Q: What are the two sequences?

A: The target, a putative phage cell wall peptidase of the NlpC/P60 family from Negativicutes, or possibly one domain of it, is: MKRQDIVIEAKKWLGTKWQHQASLKQVACDCVGLVRGVYCELTGIDVDIDIDYPATWHLFKKEERLYAEAKRHMVEIRKDEARPGDVLVFGFYDHPASHVGILTSPDTFIHSYQDIGQVIETRLDDAWKKRLRFAFSYPGVLG

The starting design, an 85-residue minibinder, is: NKILRRNFRVIKDFFKSIDKKYRKYPDGKYRPRFIQLKFGYEYLKRNRKRFLKAFPEPEREYFEKLLKKMAKFLKKLEKKIKKNQ

Q: Where is the site?

A: It lies mostly on target loops, at K17, Q19 through V27, D46 through I49, I51 and D52, with R36 and E41 contributed by helices. All structures and binding changes here are computed, and no measurement confirms them. The starting design, our first working design, has no reliably predicted pose.

Q: Does K2Y, in the binder's first helix, make it stickier to the target?

A: No, it is predicted to be less sticky. An aromatic ring replaces a positive charge, but neither version docks convincingly, so contacts cannot explain the loss.

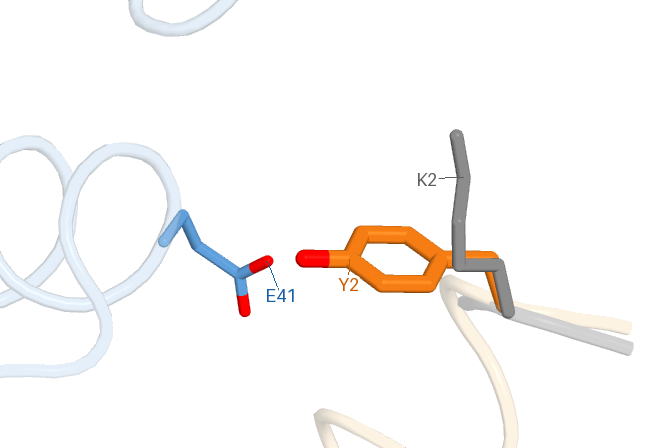
K2Y near target E41, with the old binder overlaid on the new pose, the old side chain gray, the new one orange and target residues blue. Throughout, dashed lines are the polar contacts of just the one model drawn; only those that persist from model to model count as bonds in the text.

Q: Does the Q36E variant lose or gain affinity relative to the working design?

A: It loses predicted affinity. The mutation puts a negative charge on the binder's second helix, and the pose stays uncertain.

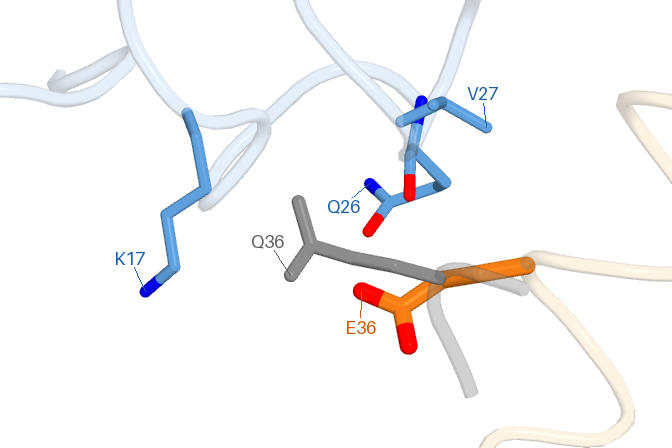
Binder Q36E with target K17, Q26 and V27.

Q: Is K2I an upgrade for binding?

A: No, it is a predicted downgrade. Like tyrosine, isoleucine removes the charge at this position without settling the binder onto the target.

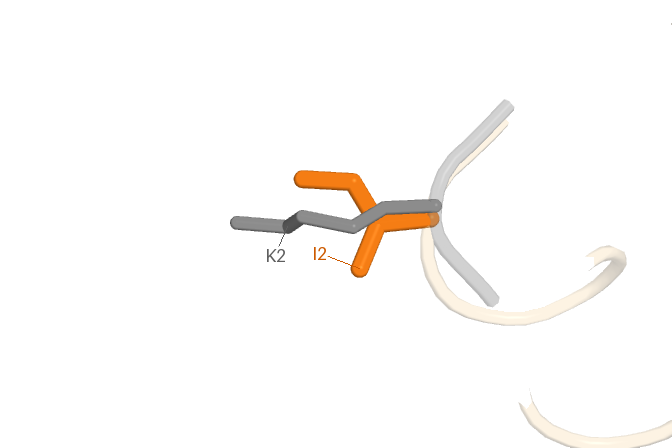
K2I, with the old binder overlaid on the new pose and no target residue close enough to draw.

Q: Is R46Y a gain, a loss or neutral for binding?

A: A predicted loss. The binder's second helix trades an arginine for an uncharged ring, with no trustworthy contacts before or after.

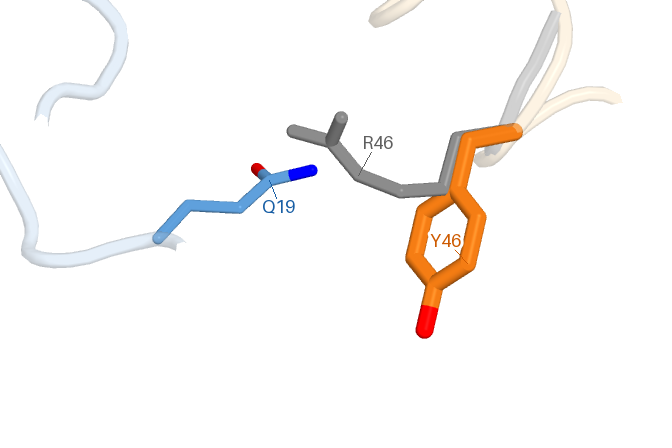
R46Y near target Q19, with the old binder overlaid on the new pose.

Q: Would the Y43A variant bind better or worse than the working design?

A: Worse, by prediction. Alanine strips a large aromatic surface from the second helix, though without a dependable pose I cannot say what it touched.

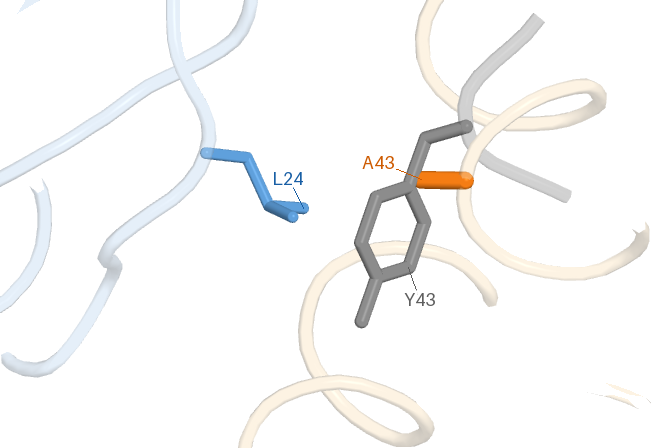
Binder Y43A with target L24.

Q: Does R6D make the binder stickier?

A: No, it is expected to be less sticky. Reversing this charge on the first helix leaves the docking unresolved, and the starting sequence remains the working design.

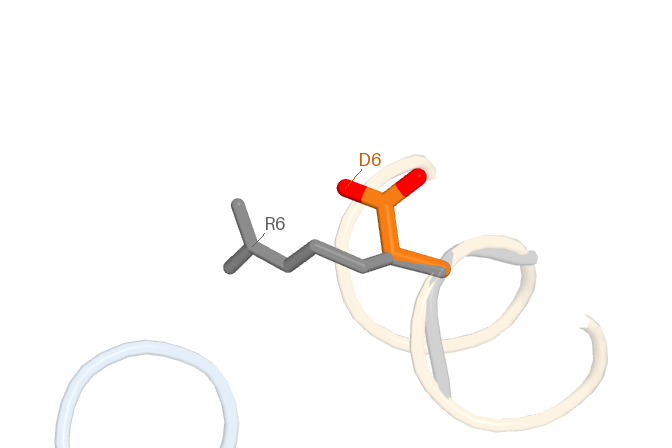
R6D, with the old binder overlaid on the new pose and no target residue within drawing range.

Q: Does V10I+F39Y+E57G lose or gain affinity?

A: It gains predicted affinity and becomes the working design. A credible pose now appears. Binder I10, on the first helix, rests against target Q19, A22 and L24, while binder Y39, on the second, lies against target K25 and Q26. G57, in a binder loop, makes no lasting contact. Isoleucine's extra carbon may help cover the nonpolar A22 and L24, and tyrosine's hydroxyl may suit polar neighbors, but the three mutations arrive together, so none can be singled out.

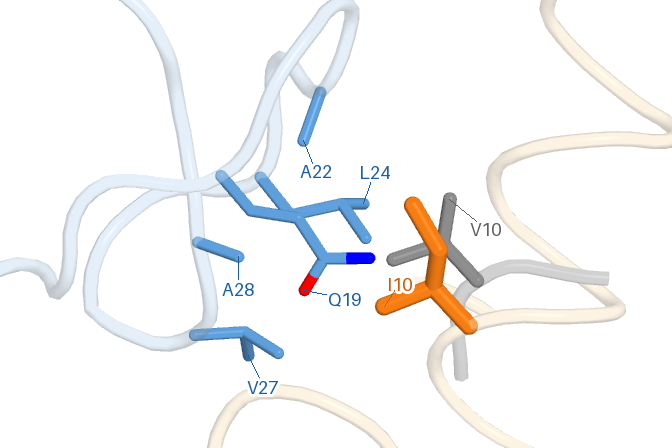
Binder V10I with target Q19, A22, L24, V27 and A28.

Q: Is N7D+Y43F an upgrade?

A: No, it is a predicted sideways move and is not kept. Binder positions 7 and 43, on the first and second helices, touch target L24 both before and after, which suggests that the ring at 43 can pack without its hydroxyl. Binder R6 gains a hydrogen bond to the backbone of target Q21 but also approaches the like-charged target R36, and those effects may offset each other.

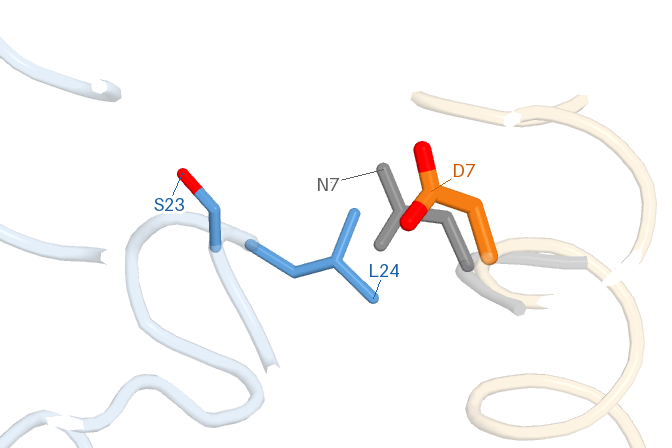
Binder N7D with target S23 and L24.

Q: Is P58A a gain, a loss or neutral?

A: A predicted gain, and it joins the working design. Neither proline nor alanine at this position in the binder's third helix steadily touches the target. The one new encounter, binder R6 nearing target R36, should be repulsive, so contacts do not explain the result. Alanine may favor the local helix.

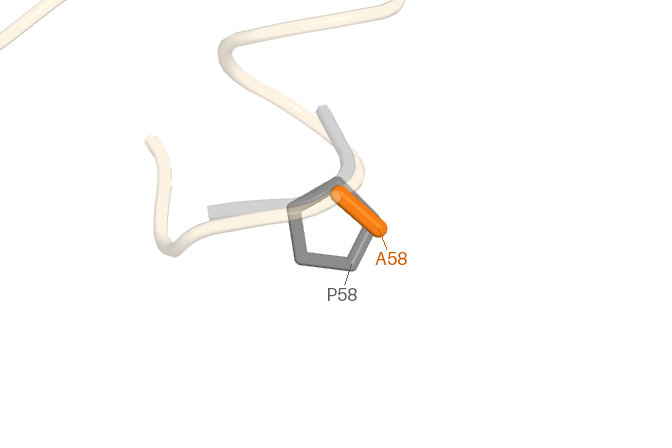
Binder P58A, with no target residue near enough to show.

Q: Would N7Q+Q36R bind better or worse than the working design?

A: Better, by prediction, and both mutations carry forward. Binder N7 only leaned on target L24. The longer Q7 nestles against target A22, S23 and L24 and hydrogen bonds to the backbone of Q21 and S23. Loops often leave backbone groups exposed, and an amide is well suited to pairing with them.

At binder position 36, arginine keeps the hydrogen bond that glutamine made to the backbone of target V27. Elsewhere, binder I3 now packs against target R36, while binder R6 moves away from that positive charge and hydrogen bonds to target Q21. Q7 shows the clearest change, but its benefit is not isolated here.

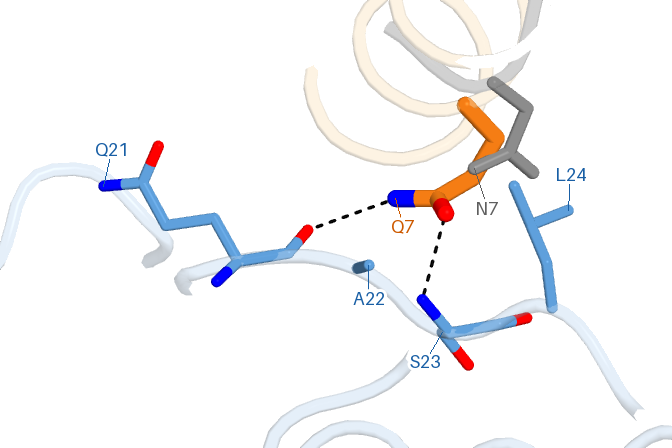
Binder N7Q with target Q21, A22, S23 and L24.

Q: Does R6I make the binder stickier?

A: Yes, it is predicted to be stickier, and the working design takes it up. Binder R6 lay against target Q21 and I51 and hydrogen bonded to Q21. Isoleucine gives up that bond but keeps the packing on both residues. A compact nonpolar side chain probably suits the spot beside I51 better than a flexible, charged one that is costly to remove from water.

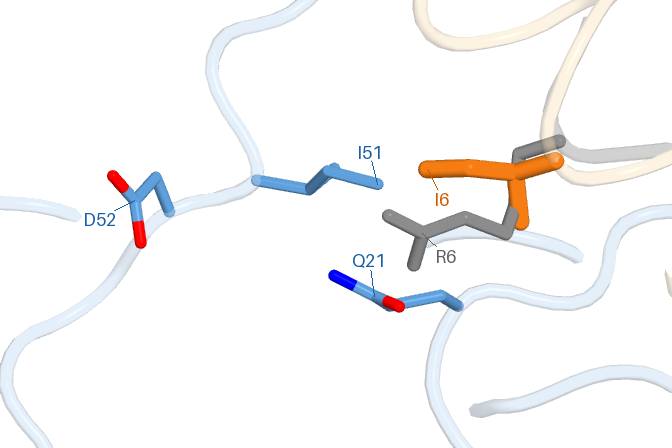
Binder R6I with target Q21, I51 and D52.

Q: Does Q7Y lose or gain affinity?

A: It loses a great deal of predicted affinity. Tyrosine still packs against target A22, S23 and L24, keeps the S23 backbone hydrogen bond and adds one to target R36, but the bond to the Q21 backbone is gone. Binder I3 also loses target D48 and I49, binder I10 trades target A22 for Q19, and binder R36 picks up packing on target V27. The bulky ring seems to shift the first helix, and the new contacts apparently do not compensate.

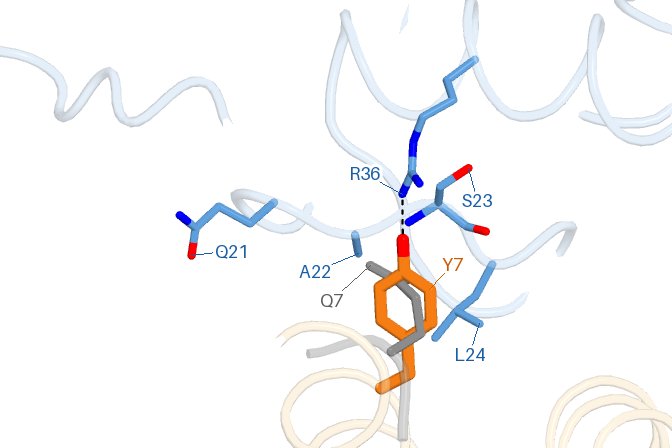
Binder Q7Y with target Q21, A22, S23, L24 and R36.

Q: Is Q7I an upgrade?

A: No, it is a steep predicted downgrade, and the binder no longer has a reliable pose. Isoleucine's side chain cannot make glutamine's hydrogen bonds to the backbone of target Q21 and S23. The substitution that helps at position 6 thus hurts next door, probably because position 7 faces polar backbone groups that need a partner.

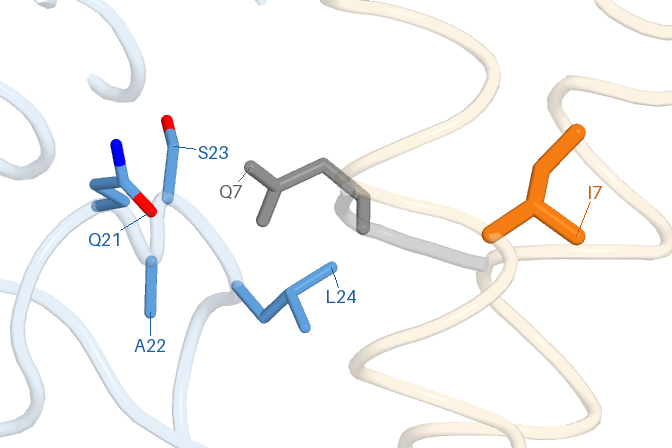
Q7I overlaid on the earlier design's pose, with target Q21, A22, S23 and L24.

Q: Is L4M+I6L+Q7L a gain, a loss or neutral?

A: A large predicted loss, with the pose again uncertain. In the working design's first helix, L4 only grazes target D46, I6 packs against target Q21 and I51, and Q7 bonds to the loop backbone. Removing the amide at position 7 is the likeliest cause, given Q7I, though the other mutations may contribute.

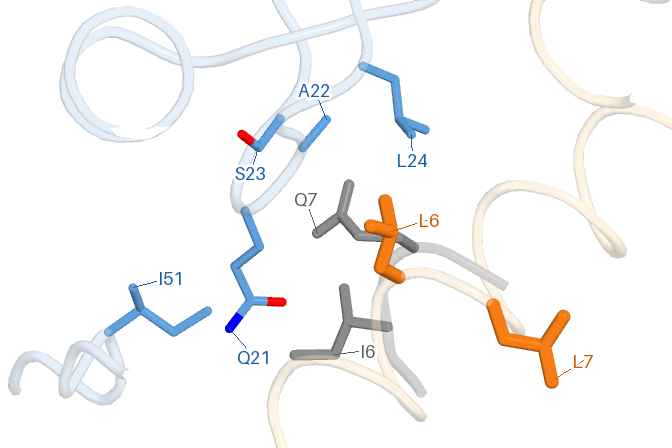
Q7L and I6L overlaid on the earlier design's pose, with target Q21, A22, S23, L24 and I51.

Q: Would R36K+R46H bind better or worse than the working design?

A: Much worse, by prediction. Binder K36 preserves the hydrogen bond to the backbone of target V27 and also packs against that residue. Binder R46, however, formed a salt bridge with target E41, and the shorter, mostly uncharged histidine makes no stable contact. That points to the lost bridge, although the two mutations are not separated.

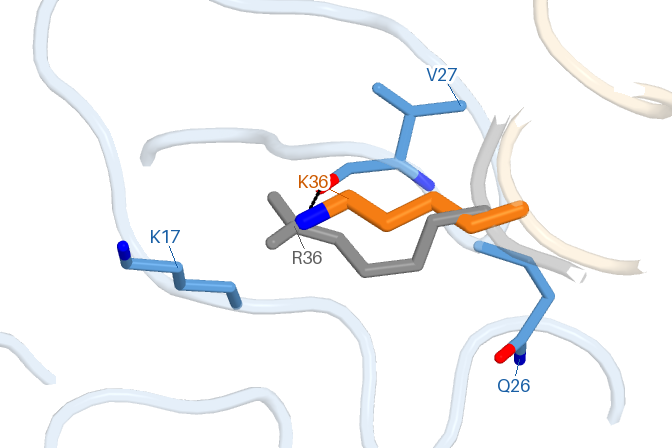
Binder R36K with target K17, Q26 and V27.

Q: Does R46K+R50L make the binder stickier?

A: No, it is predicted to be far less sticky, and no convincing pose remains. In the working design's second helix, R46 pairs with target E41 and R50 with target D46. Leucine cannot form a salt bridge, while lysine keeps the charge but lacks arginine's reach and broad hydrogen bonding head. Either mutation, or both, could be responsible.

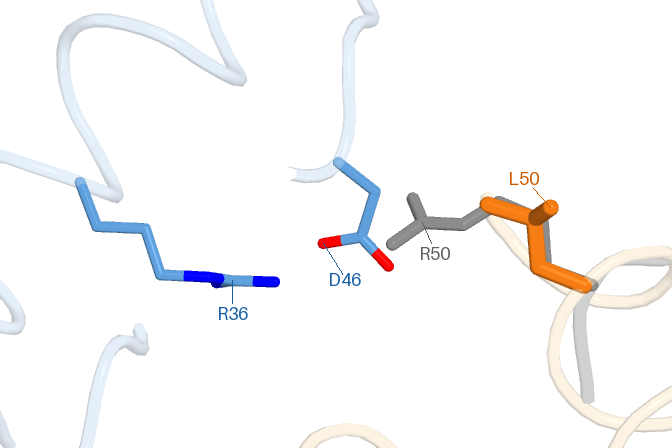
R50L overlaid on the earlier design's pose, with target R36 and D46.

Q: Which design is best overall?

A: The one carrying R6I+N7Q+V10I+Q36R+F39Y+E57G+P58A. It has a confidently modelled interface and is predicted to bind far better than the start. Its sequence is: NKILRIQFRIIKDFFKSIDKKYRKYPDGKYRPRFIRLKYGYEYLKRNRKRFLKAFPGAEREYFEKLLKKMAKFLKKLEKKIKKNQ

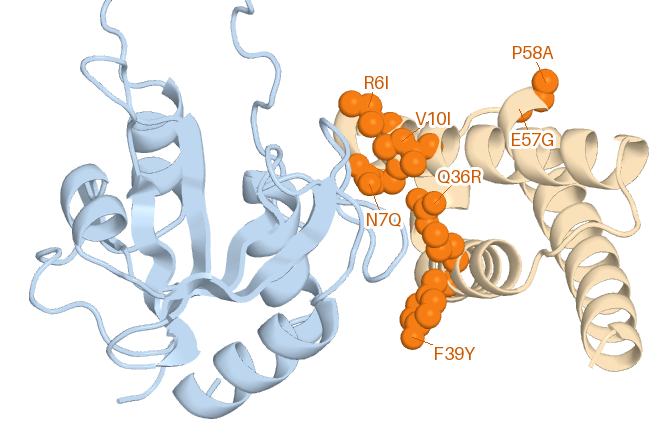
The final complex, with the target pale blue, the binder pale orange and side chains that differ from the start as orange spheres.

Q: What does this target want from a binder?

A: The predictions favor glutamine at binder position 7, bonding to the backbone of target Q21 and S23, with nonpolar packing around it. Binder I3 meets target R36, D48 and I49, and I6 meets target Q21 and I51. Binder I10 covers target A22 and L24, with I11 and the ring of Y43 also against L24.

Along the second helix, they favor a hydrogen bond donor at binder position 36 for the backbone of target V27, tyrosine at 39 against target Q26, and arginines at 46 and 50 for target E41 and D46. Support for these comes mostly from contacts and combined mutations, so it is less direct. Alanine is preferred to proline at binder position 58, away from the interface.

The predictions argue against bulky or purely nonpolar side chains at position 7, against either charged residue tried at position 6, and against giving up the arginines that reach the target's acidic residues.